The target was LD46221p from Acalyptratae, possibly a single domain of the protein.

Target sequence: MESNSSEMEGNGGKIAETAPTNDSSPSLNILCAICNEFFRANDIIFSTSRCGHVFHKDCLTRWLNRSRTCPQCRDPCDRRRVHRLYLNFAEAPEFDDTELPKVAMDWVPIDLDRDSLPDAHLPPEGAVQCGTNEDGLPTYVARGYYHDDLLPAPYVPEKKAAFGSHSCSARTLTDDVEILVLNDCDYKWVPGQHGTYPRDALNTGYSELGEVTYTGRGLYQGILRLGKVHPSHKVMYIPHHGQEVSVNTYEVLVVTPRDQADR

Starting nanobody (VHH), numbered sequentially along the chain: EVQLVESGGGLVQTGDSLRLSCAASGSIVSGNTVAWFRQAPGKQRELVARVMRSDKLYYADFAKVRFTISRDTAKQTVYLQMSSLRPEDTAVYYCAVPTPYRFYWGQGTQVTVSS

Computed backbone of the complex, before any changes:
């Protein structure tokens, strides 16, 4: 499969034949900007002749019934100024693959705006649940930006927020929150104390000084809590009732993407 | 191995402009947050600016007016445009890319602003 991740900005006039079958065929990592779906081998793909942006036939036709502009860049466009692309979805050999599969590990943005879709706050498949907050609500491994920091921070879906420890306070984070999603990784929790962490610890965040901070978990008042391991401060911080508390012993998250067996 | 290599530093005078570049040897500028940090002599490192994977920008207070961060994903390069430079801007400037698993740091480029 040839990957063409930048076709949305290409010249008009690129033409390729329709790829073989029509269902779970390989796809390009190129999106139709109208429906936000990847192009698949049996899709009928149109390009605008002037600006060259690409879309599914049905999507572009529906758009052009109501507008005489390119959906992506707003250049003048109508039904006479489009052409079909015929892409070669090469899969000559055994097609394995990656198959542009899900990324084994990613920090996935969570949309927490008040005007978001009702389910936008739900943890995606592959999210890592661990422990609870101080009220017994489930928490997920997450992180969020707060001023100059990227804070390891538990995400609480029921509260539609993550809570990051910073400057003696638990900061409520509703912008720029990302949840850890694992699709093909092993993970484990490795003991640490007094700011220590294993060499292969997941690099979750950083302080305003650029010091890497790590995802940790530990017991606080008998409850397993997610927190921020801050090596130079020699503790793990936990957000607790609007305040930042610390523990000296904890476990640090280590994630290992799975590799080929015989390698 | 992914490497980040900064360039464009040098000696300039107060009031000058300077553009720093950070070239990545792998495709890590796309889809990740990228950032610039700096470390002045005798001081601790500090964030200058970041551009998030969503293209949202953030600047430290001292940089908001005078500095601009950007990236070119086709070239896998991050830029820092600095204008109205002051002697206090003298520092080693580092680019950083916090990928999902590991943070990559460049070697740094020296910027010296003379009065």
């Amino acid at each position: 499969m040839e990957s063409n991740s930048s076709e949305m900005e290409g010249n008009g006039g690129k033409i390729a034949e329709t790829a073989p079958t029509n269902d779970s065929s390989p796809s390009l990592n190129i999106l139709c900007a109208i429906c936000n779906e990847f192009f698949r081998a049996n899709d009928i793909i149109f390009s605008t002749s002037r600006c060259g942006h690409v879309f599914h036939k049905d999507c572009l036709t529906r758009w052009l019934n109501r507008s005489r502009t390119c959906p992506q860049c707003r250049d003048p466009c109508d039904r006479r100024r489009v052409h079909r692309l015929y892409l070669n979805f090469a899969e000559a050999p055994e097609f394995d693959d990656t198959e542009l599969p899900k990324v084994a590990m990613d920090w996935v943005p969570i949309d927490l705006d008040r005007d978001s879709l009702p389910d936008a706050h739900l943890p995606p498949e592959g999210a890592v649940q661990c422990g609870t907050n101080e009220d017994g609500l489930p928490t997920y491994v997450a992180r969020g930006y707060y001023h100059d920091d990227l804070l390891p921070a538990p995400y609480v879906p029921e509260k539609k927020a993550a809570f990051g420890s910073h400057s003696c306070s638990a900061r409520t984070l509703t912008d720029d929150v990302e949840i850890l999603v694992l699709n093909d990784c092993d993970y484990k929790w490795v003991p640490g104390q007094h700011g220590t962490y294993p060499r292969d610890a997941l690099n979750t965040g950083y302080s305003e000084l650029g010091e890497v901070t790590y995802t940790g978990r530990g017991l606080y008042q008998g409850i397993l809590r997610l927190g921020k391991v801050h090596p130079s401060h020699k503790v793990m911080y936990i957000p607790h009732h609007g305040q930042e508390v610390s523990v000296n012993t904890y476990e640090v998250l280590v994630v290992t993407p799975r590799d080929q067996a015989d390698r | 191995e992914v490497q980040l290599v900064e360039s464009g530093g040098g000696l300039v005078q107060t009031g000058d402009s300077l553009r720093l570049s950070c070239a990545a040897s792998g495709s890590i500028v796309s889809g990740n947050t990228v950032a610039w940090f700096r470390q002045a002599p005798g001081k601790q490192r500090e964030l200058v600016a970041r551009v998030m994977r969503s293209d949202k920008l953030y600047y430290a207070d001292f940089a908001k007016v005078r500095f601009t961060i950007s990236r070119d994903t086709a070239k896998q390069t991050v830029y820092l445009q600095m204008s109205s430079l002051r002697p206090e801007d003298t520092a080693v400037y580092y680019c950083a890319v916090p990928t999902p698993y590991r943070f990559y740091w460049g070697q740094g480029t020296q910027v010296t602003v003379s009065s």

Every structure and binding effect described here was computed by a predictive model, so each is a plausible estimate and none is a measurement.

The substitution F103Y, in CDR3 of the nanobody, gave a large predicted loss. Phe103 had rested against Asn203, Gly205, Tyr206 and Val212 of the target, and its backbone had formed a hydrogen bond to Asn203. Tyr103 retained only the packing on Tyr206 and Val212. Elsewhere, the binder's Lys56 acquired a salt bridge to target Asp175, which evidently did not compensate. Tyrosine differs from phenylalanine by just a hydroxyl group, and that group may have been hard to accommodate at a site suited to a nonpolar ring. The starting design remained the incumbent, the best design so far and the basis for the next variant.

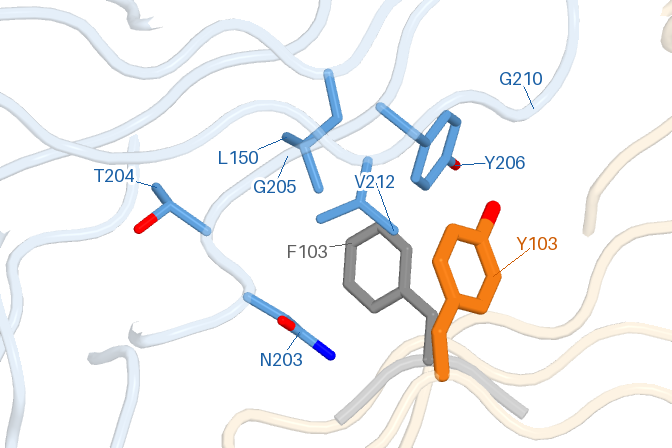
F103Y near target Asn203, Gly205, Tyr206 and Val212, with the old side chain in gray, the new one in orange and target residues in blue. Dashes in these pictures mark polar contacts in a single prediction; a bond that most other predictions lack is treated as absent in the text.

K56L, in CDR2, was predicted to diminish binding sharply and was discarded. The binder's Lys56 had both packed against target Asp176 and formed a salt bridge with it. With leucine in its place, the model could not position the nanobody with confidence, so no new contacts could be assigned. Leucine offers hydrocarbon surface but no charge, which suggested that a positive group facing this acidic target loop was an important part of the interface.

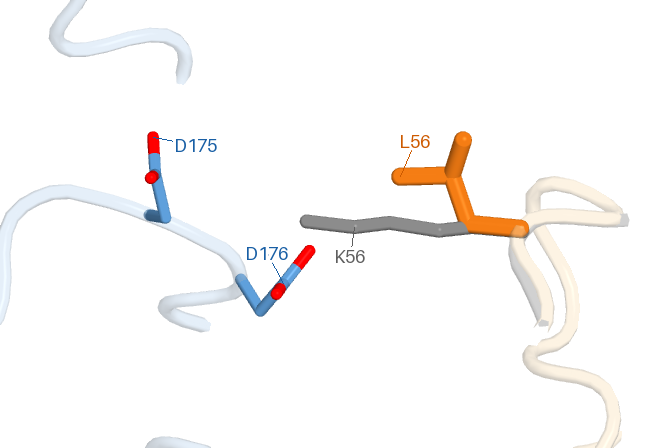
K56L beside target Asp175 and Asp176, with the variant superimposed on the earlier design's pose.

With F103W, the modelled interface deteriorated, and the incumbent was retained. Trp103 lay against target Asn203 and Tyr206, but it lacked the contacts that phenylalanine had made with Gly205 and Val212, as well as the backbone hydrogen bond to Asn203. The broader indole ring probably could not settle in the same way. Size alone did not account for the behavior of this position, however, because tryptophan was less damaging than the smaller tyrosine.

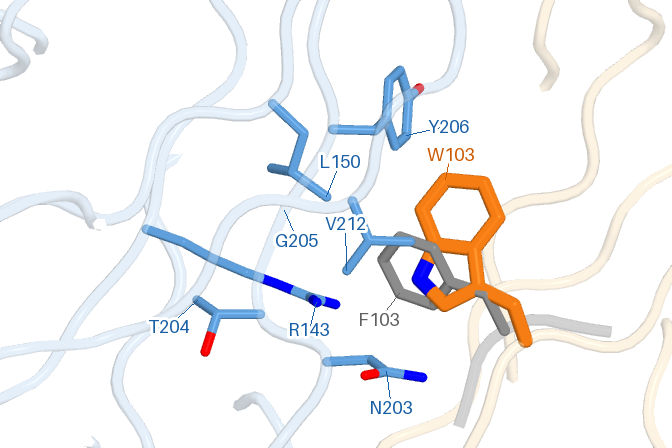
F103W among target Asn203, Gly205, Tyr206 and Val212.

The CDR3 substitution P100V left predicted binding essentially unchanged. The binder's Pro100 had touched target Asp106 and made a hydrogen bond through its backbone to Trp107. Val100 preserved both interactions and also packed against Met105 and Trp107. A small nonpolar residue of either kind thus appeared acceptable, and the extra contacts brought no evident benefit. Proline was kept.

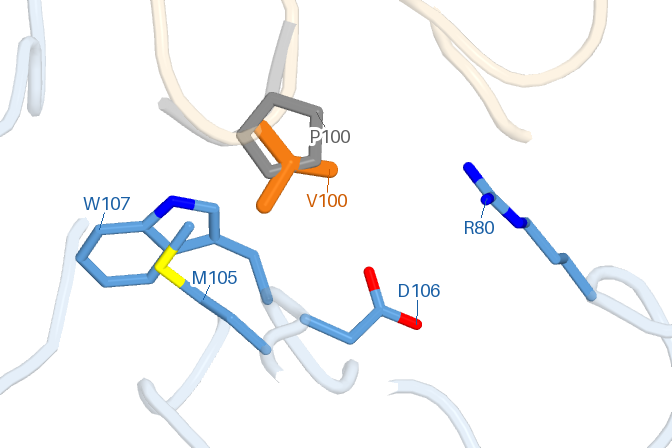
P100V alongside target Met105, Asp106 and Trp107.

M52R, in CDR2, produced a predicted gain and became the incumbent. Met52 of the binder had lain against target Tyr145 and Asp176. Arg52 kept the contact with Tyr145 while forming salt bridges to Asp175 and Asp176. Its neighbors in CDR2 also gained interactions: Arg50 hydrogen-bonded to the backbone of target Asp148, Ser54 hydrogen-bonded to Asp176, and Lys56 paired with Asp175. In the framework, Phe37 lost its contact with target Tyr206, and Leu47 lost its backbone hydrogen bond with Glu208. A flexible side chain with a polar end plausibly suited this boundary between an aromatic ring and an acidic loop better than methionine did, although the share owed to the charge itself was uncertain.

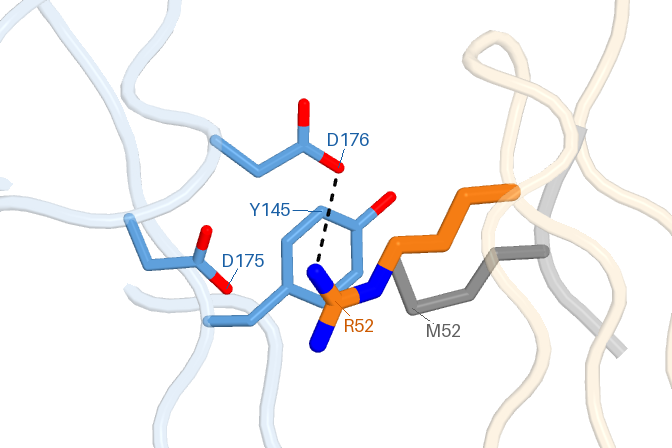
M52R with target Tyr145, Asp175 and Asp176.

The predicted effect of P98D, in CDR3, was negative, and it was not carried forward. The binder's Pro98 had packed on target Tyr206, whereas Asp98 formed a salt bridge with Arg143 in a shifted pose. The nanobody's Phe37 and Leu47 recovered their contacts with Tyr206 and Glu208, and its Arg52 exchanged target Asp175 for Glu178. Hydrogen bonds from binder Arg45 to the Leu209 backbone and from Arg50 to the Asp148 backbone disappeared. The new ion pair apparently did not repay the loss of proline, which both supplies a nonpolar surface and restrains the shape of a loop.

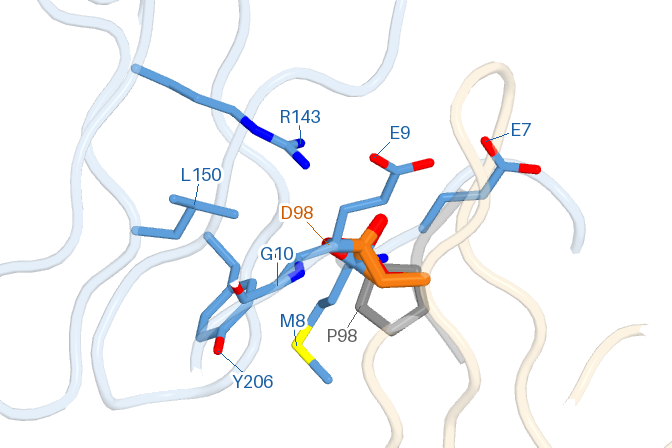
P98D near target Arg143, Leu150 and Tyr206, with the old binder superimposed on the new pose.

D55E made no appreciable difference to the modelled interface and was not adopted. Neither aspartate nor glutamate at this CDR2 position made a consistent contact with the target. Lengthening the side chain by a methylene group while preserving its charge was therefore a mild change, even immediately next to the binder's Lys56.

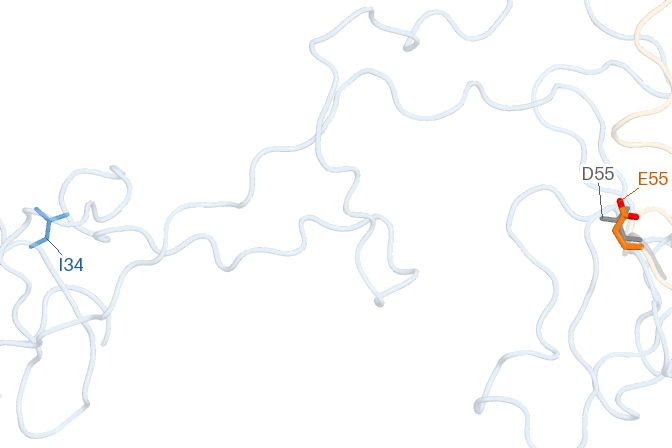
D55E with target Ile34.

The R50I variant was far less likely to bind, by the model, and was rejected. Arg50, in CDR2 of the binder, had packed on target Tyr145 and hydrogen-bonded to the backbone of His147 and Asp148. The isoleucine variant yielded no reliable binding geometry. Arginine can lay its long side chain along an aromatic ring while donating hydrogen bonds to backbone carbonyls. Isoleucine is shorter and has no side-chain donor, so it presumably could not secure this target loop.

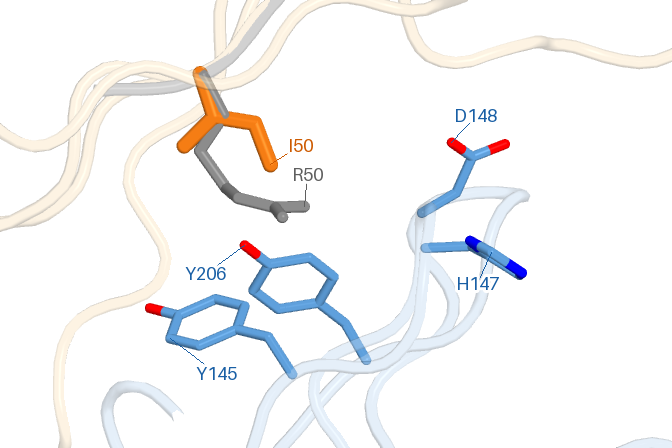
R50I near target Tyr145, His147, Asp148 and Tyr206, with the variant superimposed on the earlier design's pose.

F103S caused the modelled interface to deteriorate severely, leaving the incumbent in place. In that incumbent, the binder's Phe103 packed against target Tyr206, Gly210 and Val212. With serine, the model no longer settled on a trustworthy arrangement of the complex. Replacing the ring with a small polar group probably left this surface uncovered. Together with the tyrosine and tryptophan variants, the result pointed to a preference for the particular shape and nonpolar character of phenylalanine.

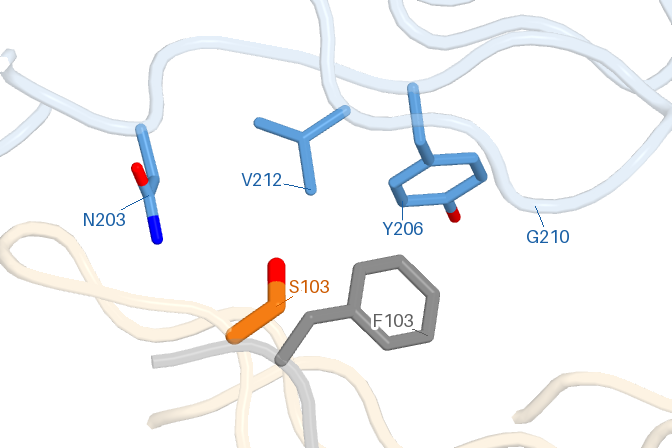
F103S with target Asn203, Tyr206, Gly210 and Val212.

R53G, in CDR2, was predicted to boost binding and was carried forward in the new incumbent. The binder's Arg53 had formed salt bridges with target Asp106 and Glu178 and a hydrogen bond to the Trp107 backbone, but it had also sat close to the positively charged Arg143. Gly53 made no persistent contact. The pose shifted, the binder's Arg52 took up Glu178 in place of Asp175, and Ser54 lost its hydrogen bond to Asp176. Relief of the repulsion from Arg143 may have outweighed the lost interactions, and the backbone freedom of glycine may also have helped. This variant could not separate those explanations, but it showed that a residue with favorable-looking contacts could still be a net liability in the model.

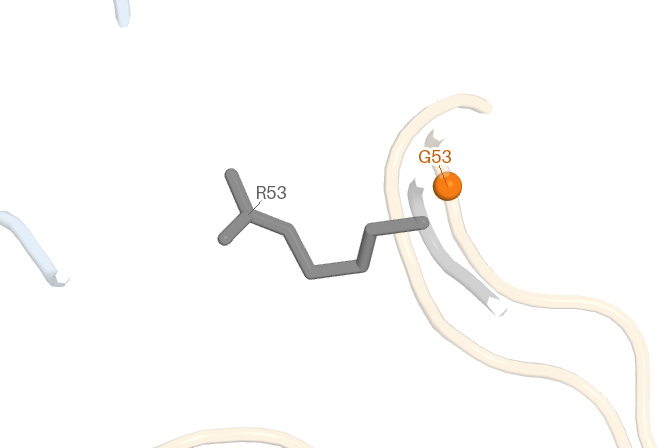
R53G with the old binder superimposed on the new pose and no target residue near enough to be drawn.

A large predicted loss followed T99Y, in CDR3, so threonine was retained. The binder's Thr99 had only grazed target Asn203, and Tyr99 found no lasting partner. The pose changed, and the flanking residues lost their contacts: Pro98 left target Tyr206, and Pro100 lost a backbone-to-backbone hydrogen bond with Asn203. Binder Phe37 moved from Leu209 to Tyr206, while Phe103 gained contacts with Asn203 and Gly205. The bulky ring probably disturbed the placement of CDR3, suggesting that a residue with little direct contact could matter through its neighbors.

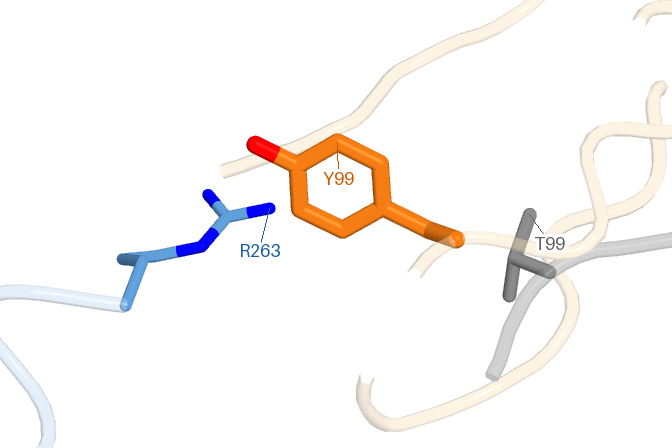
T99Y with target Arg263.

For R102Q, also in CDR3, the predicted effect was neutral, and the incumbent stood. Both arginine and glutamine made only marginal contact with target Asn203. Although the pose shifted, the positive charge at this binder position appeared to contribute little.

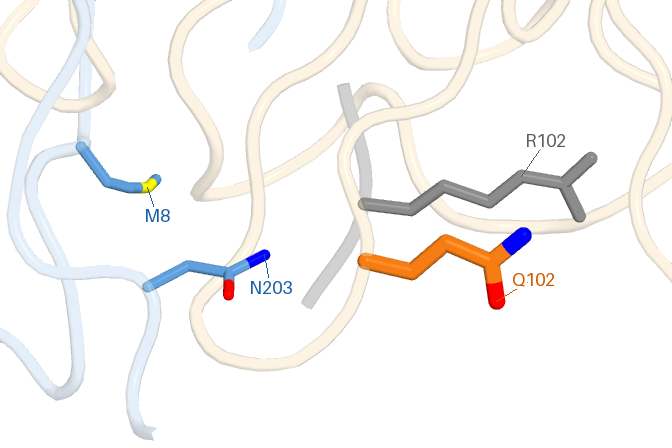
R102Q near target Met8 and Asn203.

The K56R variant was about as likely to bind as the incumbent, by the model, and lysine was kept. The binder's Lys56 had packed on target Asp176 and formed a salt bridge with it. Arg56 gave up the packing but formed salt bridges with both Asp175 and Asp176. Set beside the leucine variant, this suggested that the position needed a positive charge and that either basic side chain could supply it.

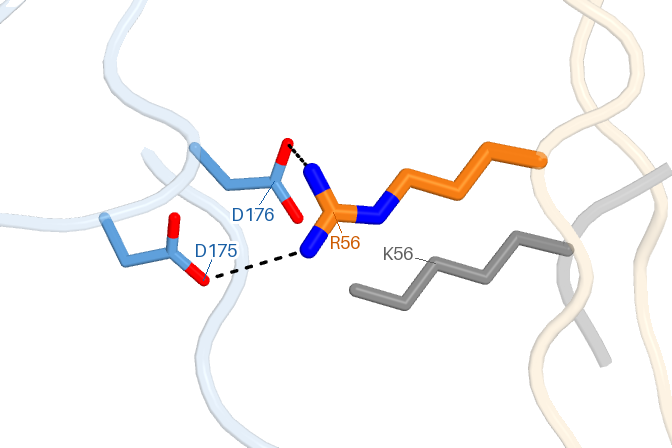
K56R beside target Asp175 and Asp176.

R52Q brought neither a predicted gain nor a loss and was not adopted. The binder's Arg52 had packed on target Tyr145 and Asp176 and formed salt bridges with Asp176 and Glu178. Gln52 retained only the packing on Tyr145. The salt bridges were therefore apparently dispensable in this background, which already contained Gly53. Glutamine shares with arginine a flexible stem and a polar end, and those features may have mattered more than formal charge.

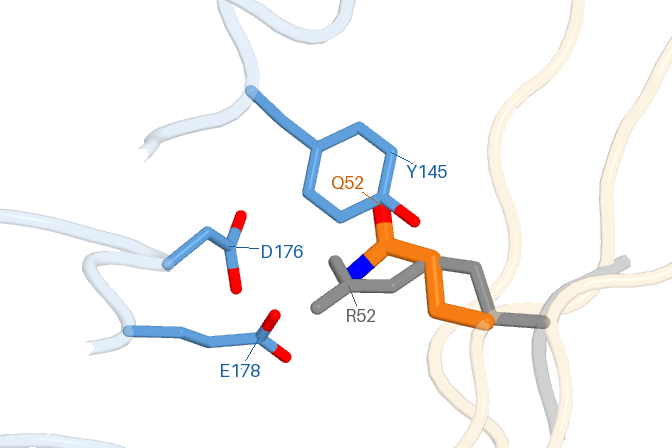
R52Q with target Tyr145, Asp176 and Glu178.

With V29L, in CDR1, the modelled interface improved, and the variant became the incumbent. Neither valine nor leucine was in steady contact with the target. The pose shifted, and the binder's Tyr101 ceased to pack on target Met105. The contacts did not explain the gain, although an indirect effect on the conformation of the binding loops was possible.

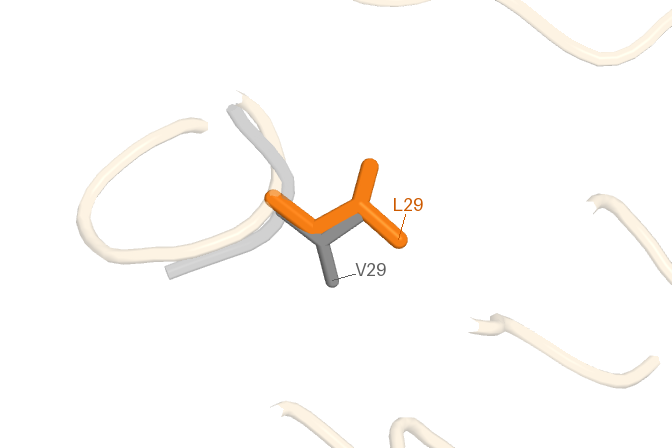
V29L with the old binder superimposed on the new pose and no target residue within drawing range.

R102Q, now applied to the incumbent containing Leu29, again left predicted binding much as it was. Gln102 brushed target Asn203 just as Arg102 had, and the binder's Tyr101 regained its contact with Met105 without evident benefit. Position 102 thus tolerated the loss of its charge in both backgrounds. Arginine was retained.

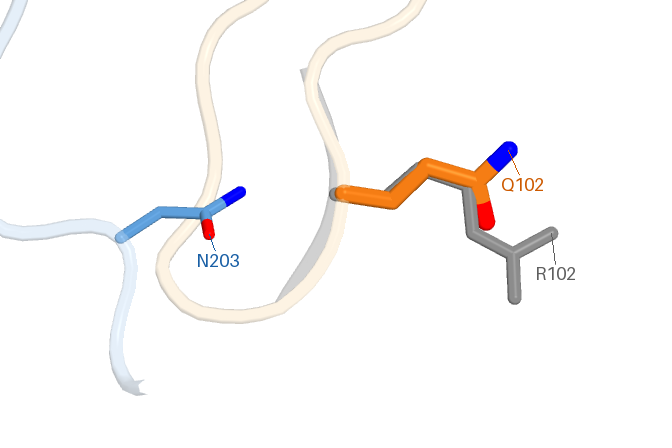
R102Q beside target Asn203.

R52I was predicted to diminish binding greatly and was discarded. Like the binder's Arg52, Ile52 packed on target Tyr145, but the salt bridges to Asp176 and Glu178 were gone. The pose shifted, binder Thr33 gained a hydrogen bond to Tyr145, and Arg50 lost its hydrogen bond to the Asp148 backbone. Missing charge was unlikely to be the whole cause, since glutamine had been tolerated before V29L was introduced. Isoleucine is nonpolar and branches close to the backbone, so it may have fitted poorly beside the acidic loop and disturbed the nearby Arg50.

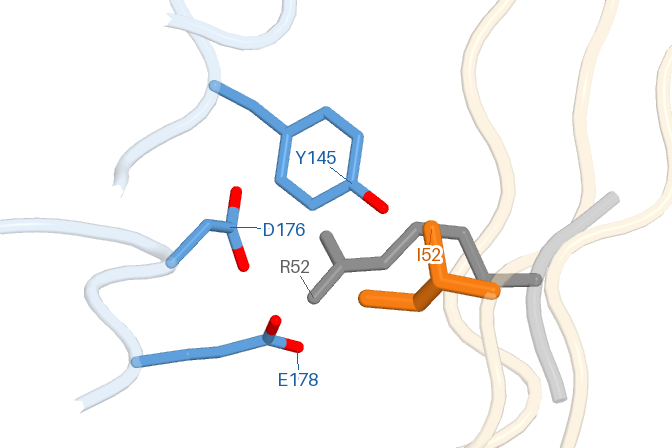
R52I with target Tyr145, Asp176 and Glu178.

The best design overall carried V29L, M52R and R53G. It showed a large predicted gain over the starting nanobody, and its interface was modelled with confidence.

Final sequence: EVQLVESGGGLVQTGDSLRLSCAASGSILSGNTVAWFRQAPGKQRELVARVRGSDKLYYADFAKVRFTISRDTAKQTVYLQMSSLRPEDTAVYYCAVPTPYRFYWGQGTQVTVSS

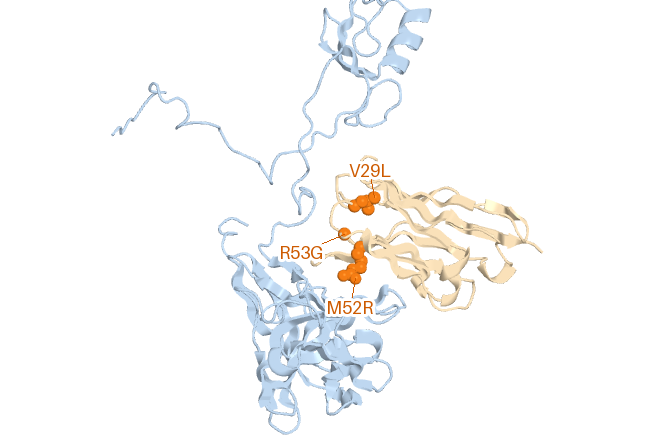
The final complex, with the target in pale blue, the binder in pale orange and the side chains that differ from the starting design as orange spheres.

Taken together, the predictions favored a binder that met the target's Tyr145, His147, Asp148 and the acidic stretch from Asp175 to Glu178 with long polar side chains from CDR2. These were arginine at position 50 to reach the target backbone, lysine or arginine at 56 to pair with Asp176, and a flexible, polar-ended residue such as arginine or glutamine at 52. Branched nonpolar replacements were strongly disfavored at each of these positions. Glycine was preferred at 53, where arginine had approached target Arg143, and leucine was preferred to valine at 29 for reasons that remained unclear.

Against the target surface formed by Tyr206, Gly210 and Val212, the predictions favored phenylalanine at binder position 103 over tyrosine, tryptophan or serine. They also favored proline over aspartate at 98 and threonine over the bulkier tyrosine at 99, while positions 55, 100 and 102 tolerated the substitutions tried. The binder's Tyr58 engaged target His147 and Asp148, and its framework residues Phe37, Gln44, Arg45, Leu47 and Trp105 together covered Asp148 and the segment from Glu208 to Gly210, but none of these was varied, so their requirements remained untested. Additional contacts or salt bridges did not reliably improve the predictions, which favored preserving the CDR2 anchors and the fit of CDR3.